Mutations in a nanobody modelled against a cysteine metabolism repressor

Target, the cysteine metabolism repressor from Bacillota: MKLSTRGRYGLMAMYHLAENYGEGPLSVNYIAEAEDLSVAYLEQLFSRLKTRKLVKSIRGAQGGYVLARPPEEIAIGDVISALEGEMSFSCCSAEDEISCERGEACSAKSILDRIQAQVDSVLDSMTLADMRQ

Starting nanobody (VHH), numbered sequentially along the chain: QVQLVESGGGLVQAGGSLRLSCAASGSTSGIDYNGWYRQAPGKERELVAAIVGSGGTTYYADSVKGRFTISRDNAKNTVYLQMNSLKPEDTAVYYCAADKRGDPYDYWGQGTQVTVSS

Computed backbone of the complex, before any changes:
Amino acid sequence: MKLSTRGRYGLMAMYHLAENYGEGPLSVNYIAEAEDLSVAYLEQLFSRLKTRKLVKSIRGAQGGYVLARPPEEIAIGDVISALEGEMSFSCCSAEDEISCERGEACSAKSILDRIQAQVDSVLDSMTLADMRQ
Amino acid sequence: QVQLVESGGGLVQAGGSLRLSCAASGSTSGIDYNGWYRQAPGKERELVAAIVGSGGTTYYADSVKGRFTISRDNAKNTVYLQMNSLKPEDTAVYYCAADKRGDPYDYWGQGTQVTVSS
Repeated sequence: MKLSTRGRYGLMAMYHLAENYGEGPLSVNYIAEAEDLSVAYLEQLFSRLKTRKLVKSIRGAQGGYVLARPPEEIAIGDVISALEGEMSFSCCSAEDEISCERGEACSAKSILDRIQAQVDSVLDSMTLADMRQ
Repeated sequence: QVQLVESGGGLVQAGGSLRLSCAASGSTSGIDYNGWYRQAPGKERELVAAIVGSGGTTYYADSVKGRFTISRDNAKNTVYLQMNSLKPEDTAVYYCAADKRGDPYDYWGQGTQVTVSS
């Protein structure tokens, strides 16, 4: 299981918003320069984040994006899910369960489900506020 | 399920003031975002002011900063938008919105018309 560049850069962008929380919006241009990313690429990331209600857009010359909730209320798993989709260790837990019906994972299902639950728990317990420390 | 009802809109002369109210009812526990949006004819709905989290962090669009104030009365489950120094450009339907923790549903009021005459 590997976090894509989309997930990594999304977390970096959200880190900037968390660091600036309460001080107003950050422009896509500011974040693009800070992370050496294209503006177009970041707009795609923010579009996904906005759809998942993790950020809100503010119009105007000093506009940009703000967090939709305080950093301590935004789980790292929420950001990763918004950008990567569901991440699972087994086909039985995947969004496409067709592979799971082949049965070859059944004897391992119990341990894979436990591993999945622990990973989900960690991602859900860590927040953007943890990145500020 | 949350219901939002706006009130306080109307006709006012430029330079005047209005106070909009947004009363929330139903399952209101867990609301962690309140926003006021507006939509003028032929334009997209835009965020005007927001109040975020239990700490009440506020944000404003550039066009209203210094003139509008968002506030929240948790005892009444009501969010306010105080609009001062109104301009004809502020003419729009104003909507309140809320996000509820763990609920993907978009909660919106029905809107209230604000008309600023010159």

All structures and changes in binding described here were computed, and none was measured.

Variant 1. G53H in CDR2 and P104L in CDR3 were introduced together into the starting nanobody, the first template, and predicted affinity fell sharply. In the template, binder Gly53 only grazed target Pro70, and the backbone of binder Pro104 formed a hydrogen bond with target Lys53. The variant could not be placed on the target with confidence. Histidine adds bulk where there had been no side chain, and leucine removes the constraint that proline puts on a loop. Either could have been responsible, and neither was kept.

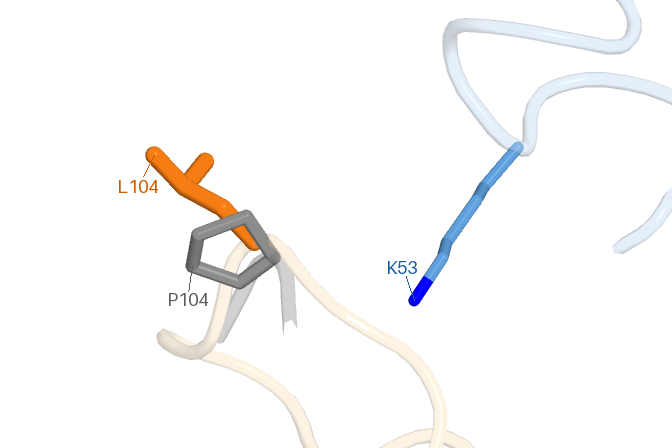
P104L near target Lys53, with the variant laid onto the template's pose; in the close-ups, old side chains are gray, new ones orange and target residues blue. Dashes in these pictures mark polar contacts in a single prediction; some don't hold up in repeat predictions, and the text doesn't count them.

Variant 2. With Y105D in CDR3, predicted affinity rose. Binder Tyr105 had hydrogen-bonded to target Lys53 through its backbone, and Asp105 did the same. Elsewhere, binder Thr57 gained a hydrogen bond to target Tyr21. The new carboxylate formed no salt bridge of its own, but added negative charge near a lysine may have been more useful than an aromatic ring with no packing partner on the target. This variant became the template.

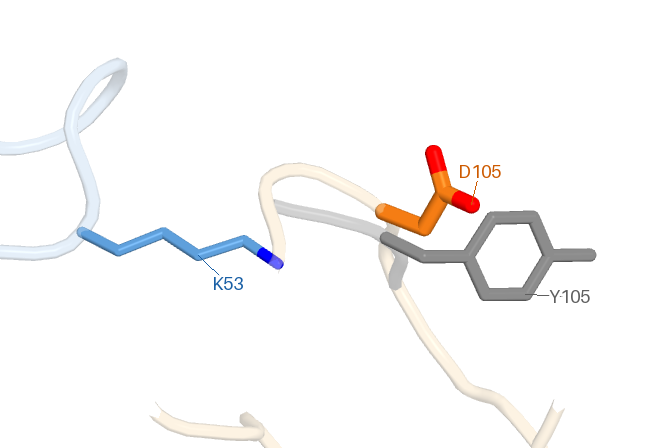
Y105D, shown with target Lys53.

Variant 3. The CDR1 mutation Y33R caused a large fall in predicted affinity. Binder Tyr33 had packed against target Lys56, whereas the arginine variant had no reliable binding pose. An aromatic ring offers a flat surface for the hydrocarbon part of a lysine side chain. Arginine probably gave up that fit while also bringing a positive charge next to another. The template was unchanged.

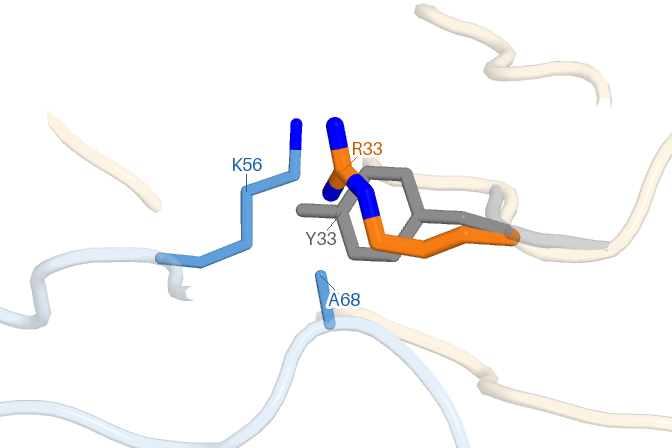
Y33R with target Lys56 and Ala68, the variant superimposed on the template's pose.

Variant 4. Y33F was tested at the same position, and predicted affinity rose. Binder Phe33 lay against target Lys56 as the tyrosine had, suggesting that the ring supplied the contact and the hydroxyl was dispensable. In the framework, binder Glu46 began to pack against target Arg59, while in CDR3 binder Asp99 lost its salt bridge to target Lys53. These offsetting changes did not clearly account for the gain, although dropping the hydroxyl may have let the ring sit more comfortably. Phe33 joined Asp105 in the template.

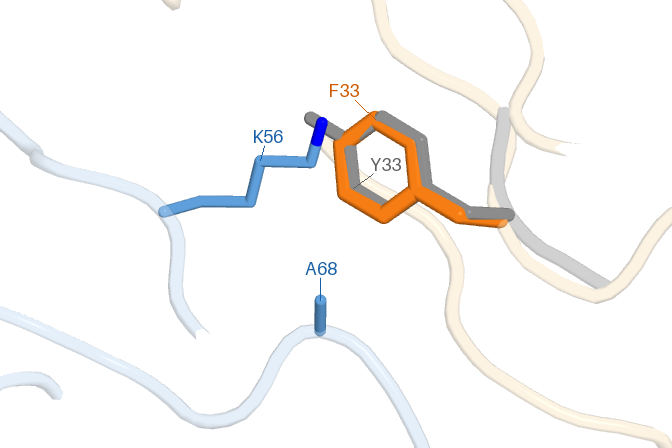
Y33F, shown with target Lys56 and Ala68.

Variant 5. When F33W was combined with V52K in CDR2, predicted affinity fell steeply. In the template, binder Phe33 rested on target Lys56, and binder Val52 on target Arg69 and Pro70. No convincing complex was obtained for the variant. Tryptophan may have been too large for the space beside the lysine, and the new Lys52 would have placed a positive charge near target Arg69. The two effects could not be separated, and both mutations were discarded.

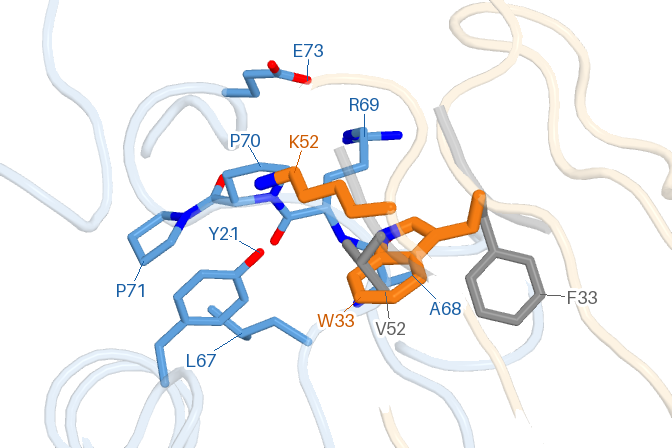
V52K and F33W laid onto the template's pose, with target residues including Tyr21, Ala68, Arg69 and Pro70.

Variant 6. R101G in CDR3 produced a large fall in predicted affinity. In this template, binder Arg101 formed a salt bridge with Glu73, which lies in a helix of the target. With glycine there, the binder's position became uncertain. The mutation removed the charge pair and would also have made the loop more flexible, and either could have contributed. Arg101 was retained.

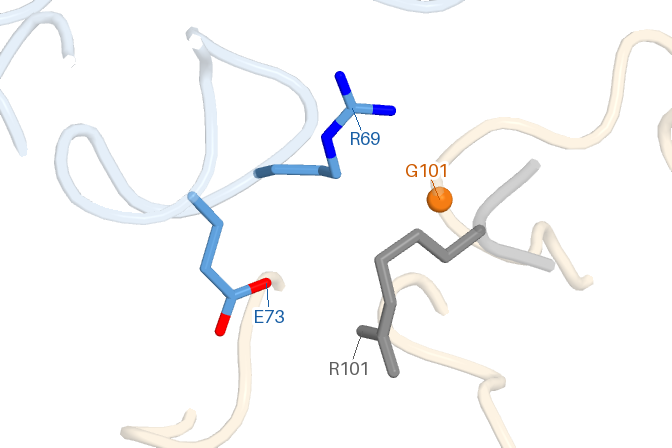
R101G with target Arg69 and Glu73, the variant overlaid on the template's pose.

Variant 7. After V52T was introduced alone, predicted affinity fell far below that of the template. The packing of binder Val52 against target Arg69 and Pro70 gave way to a model with no dependable pose. Threonine has nearly the shape of valine, with a hydroxyl in place of a methyl group, so crowding was an unlikely cause. More plausibly, the proline ring and the hydrocarbon stretch of the arginine favored a nonpolar partner. The template kept Val52.

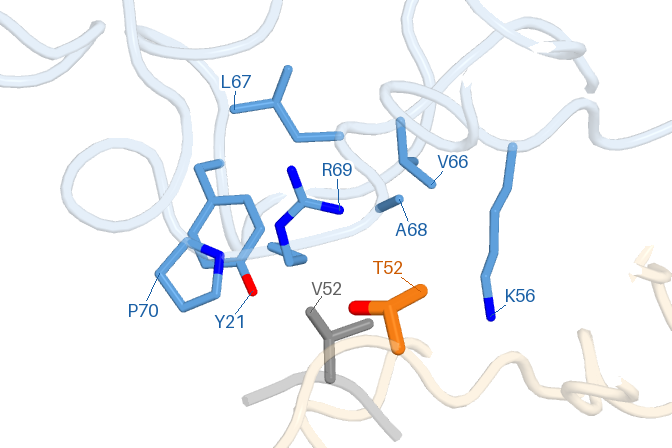
V52T among target residues including Tyr21, Ala68, Arg69 and Pro70.

Variant 8. F33Q was made in CDR1, and predicted affinity fell markedly. The ring of binder Phe33 had packed on target Lys56, and the glutamine variant could not be docked with confidence. Glutamine is uncharged, so repulsion from the lysine could not explain this result. Together with Y33R, it suggested that a flexible, polar side chain was a poor substitute for the ring. The mutation was not carried forward.

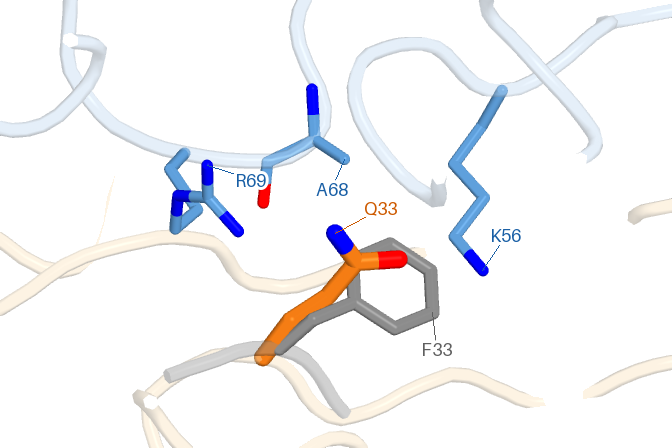
F33Q with target Lys56, Ala68 and Arg69, the variant laid onto the template's pose.

Variant 9. D103S in CDR3 left predicted affinity essentially unchanged. Binder Asp103 had made only glancing contact with target Lys53, and Ser103 was equally peripheral. Elsewhere in the loop, binder Asp99 regained its salt bridge to target Lys53, with no evident net benefit. The negative charge at position 103 therefore appeared dispensable, unless that restored bridge compensated for it. With no clear gain, the template stayed as it was.

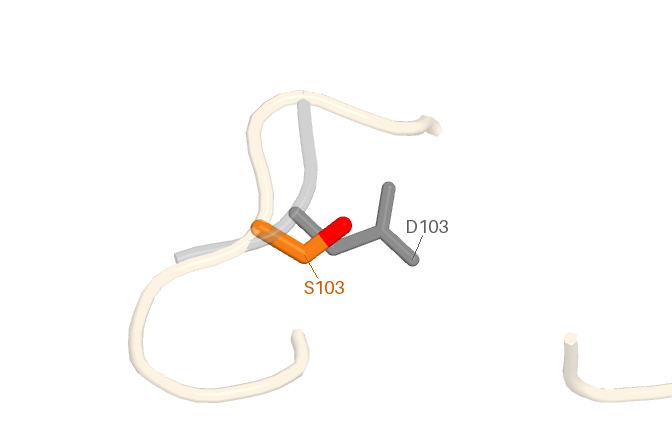
D103S, with no target residue close enough to be drawn.

Variant 10. With D103G at the same site, predicted affinity fell. The faint contact between binder Asp103 and target Lys53 was lost, and Gly103 had no consistent partner on the target. Binder Asp106 gained packing against that lysine, but binder Thr57 lost its hydrogen bond to target Tyr21. Because serine had been tolerated, loss of charge alone was an unlikely explanation. Glycine may instead have loosened CDR3 and slightly shifted the binder. Asp103 was kept.

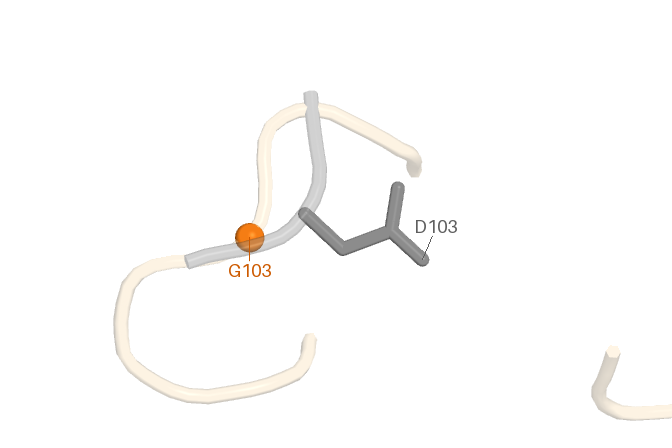
D103G, which has no target residue near enough to appear.

Variant 11. The pairing of G53D in CDR2 with R101N in CDR3 led to a steep fall in predicted affinity. Binder Gly53 had lain at the edge of contact with target Pro70, and binder Arg101 had been salt-bridged to target Glu73. The variant had no well-defined pose. Asparagine could not preserve that charge pair, and R101G had already suggested that the arginine mattered. Aspartate beside the nonpolar proline ring may have added a penalty, but its effect was not isolated. Neither mutation was adopted.

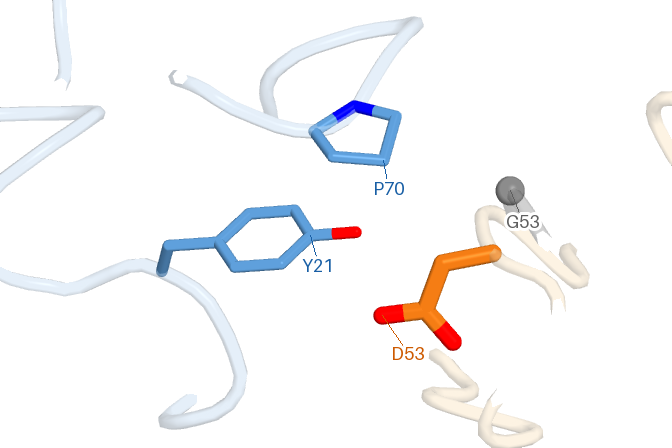
G53D with target Tyr21 and Pro70, the variant superimposed on the template's pose.

Variant 12. G53Y was tested alone, and predicted affinity again fell by a wide margin. The binder adopted a different pose, in which its Tyr53 made no persistent contact with the target. The slight contact between binder Gly53 and target Pro70 had thus not signalled room for a ring. The original pose may have required the small size of glycine or its unusual backbone freedom, either of which would also fit the histidine and aspartate variants. Gly53 remained in the template.

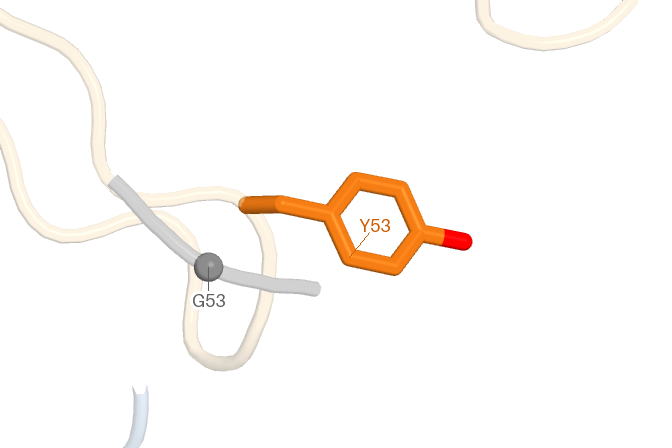
G53Y, with the earlier binder laid onto the new pose and no target residue close enough to be drawn.

Variant 13. For V52A together with D103S, the fall in predicted affinity was large. Binder Val52 had packed against target Arg69 and Pro70, while binder Asp103 had scarcely reached target Lys53. The double mutant yielded no trustworthy pose. Since D103S alone had been neutral, V52A was the likelier cause. Alanine is nonpolar but was probably too short to fill the space that valine occupied. The template was again left unchanged.

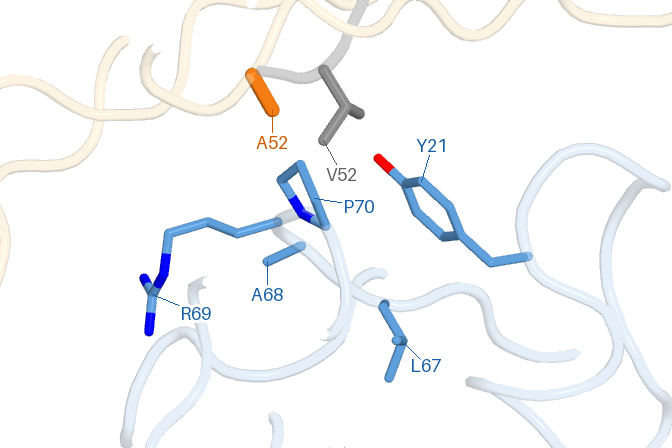
V52A, shown with target Tyr21, Leu67, Ala68, Arg69 and Pro70.

Variant 14. F33N in CDR1 was combined with Y59L in CDR2, and predicted affinity fell sharply. In the template, binder Phe33 packed on target Lys56. Binder Tyr59 hydrogen-bonded to the backbone of target Gly22 and lay against target Gly22, Gly24, Ile58 and Val66. The variant could not be positioned reliably. Leucine lacks both the hydroxyl and the flat ring of tyrosine, while asparagine resembles the glutamine already disfavored at position 33. Either loss might have sufficed, and both aromatic residues were retained.

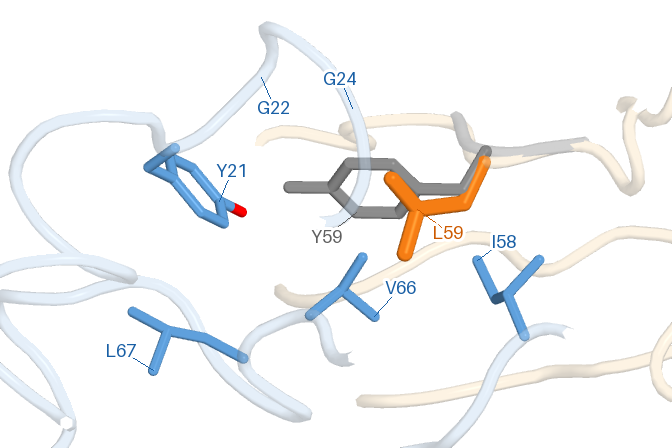
Y59L laid onto the template's pose, with target residues including Gly22, Gly24, Ile58 and Val66.

Variant 15. When V52I and G55E were introduced together in CDR2, predicted affinity rose. Binder Val52 had packed on target Arg69 and Pro70, whereas Ile52 packed on target Ala68 and Arg69. Binder Gly55 had made no stable contact, but Glu55 formed a hydrogen bond with target Tyr21, and binder Thr57 lost its own bond to that residue. Isoleucine kept the branched, nonpolar character of valine with slightly more reach, and a carboxylate is a good acceptor for a tyrosine hydroxyl. Neither mutation was tested alone, so the gain could not be assigned to one of them. Both entered the template.

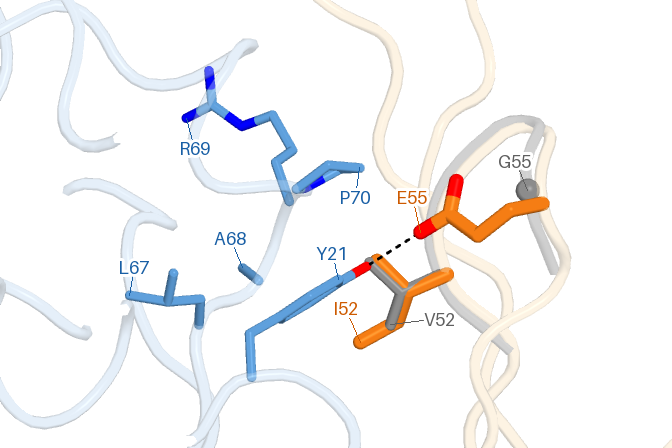
V52I and G55E, shown with target Tyr21, Leu67, Ala68, Arg69 and Pro70.

Variant 16. D106Y in CDR3 brought a large fall in predicted affinity. Binder Asp106 had formed a salt bridge with target Lys53, and the tyrosine variant lacked a credible pose. The mutation removed the negative charge and put a bulky ring in its place. An aromatic residue had suited target Lys56, but target Lys53 appeared to favor an acidic partner at this position. Asp106 was kept.

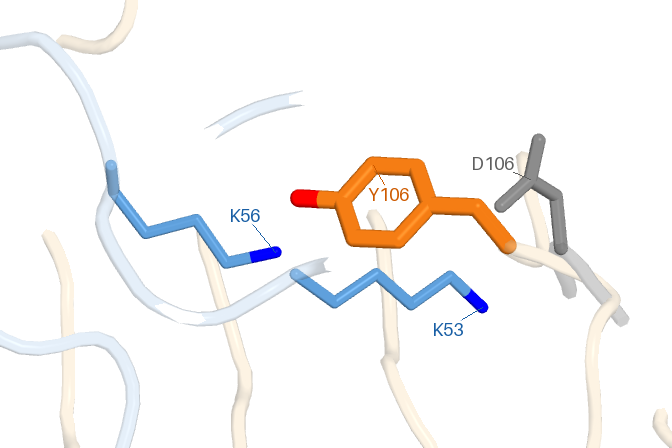
D106Y, shown with target Lys53 and Lys56.

Variant 17. With D99G, also in CDR3, predicted affinity fell substantially. Binder Asp99 had been salt-bridged to target Lys56, and without it no binding arrangement was predicted with confidence. That lysine probably needed a counter-charge as well as the ring of binder Phe33, although added flexibility at the base of the loop could also have contributed. The mutation was discarded.

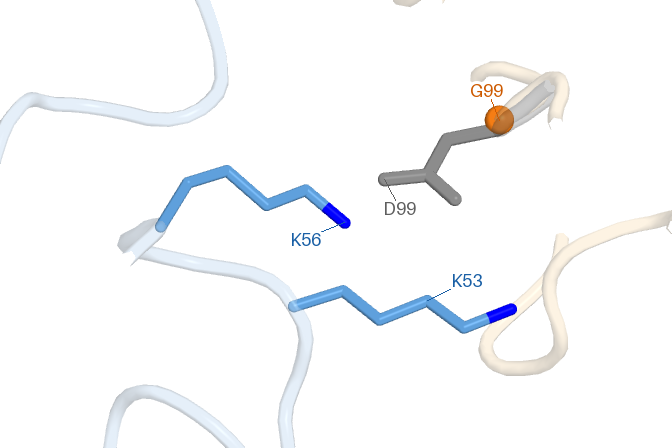
D99G with target Lys53 and Lys56, the variant overlaid on the template's pose.

The best design overall was variant 15, which carried Y33F, V52I, G55E and Y105D. Its predicted affinity was far above that of the starting nanobody, although the modelled interface was only moderately confident.

Final sequence: QVQLVESGGGLVQAGGSLRLSCAASGSTSGIDFNGWYRQAPGKERELVAAIIGSEGTTYYADSVKGRFTISRDNAKNTVYLQMNSLKPEDTAVYYCAADKRGDPDDYWGQGTQVTVSS

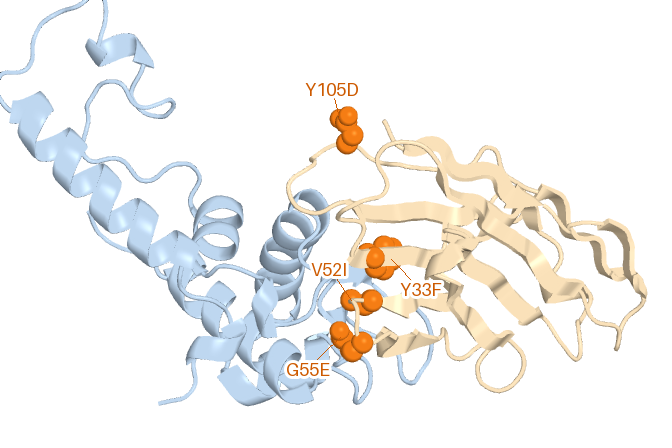
The whole final complex, with the target in pale blue, the binder in pale orange and the side chains that differ from the start as orange spheres.

Overall, the predictions favored acidic residues facing the target's basic side chains. Binder Asp99 paired with target Lys56 and binder Asp106 with target Lys53, which was also held by the backbone of binder Pro104 and Asp105. Further salt bridges, not tested by mutation, joined binder Asp32 to target Arg69 and binder Glu44 to target Arg59, while binder Asp62 hydrogen-bonded to the backbone of target Ala61 and Gln62. Binder Arg101 was the basic residue worth keeping, although its bridge to target Glu73 was not seen in the final model.

Among the packing positions of the binder, the predictions favored phenylalanine at 33 against target Lys56, and valine or isoleucine at 52 against target Arg69 and its neighbors. Isoleucine was tested only alongside Glu55, which bonded to target Tyr21. Binder Tyr59 supplied a ring and a hydrogen bond at the patch around target Gly22, though it was never changed alone. Binder position 53 was best left as glycine, and position 103 accepted aspartate or serine. The changes to avoid, according to the predictions, were polar or positively charged residues at binder positions 33 and 52, a smaller side chain at 52, bulk at 53, loss of the acids at 99 and 106, and glycine at 99, 101 or 103.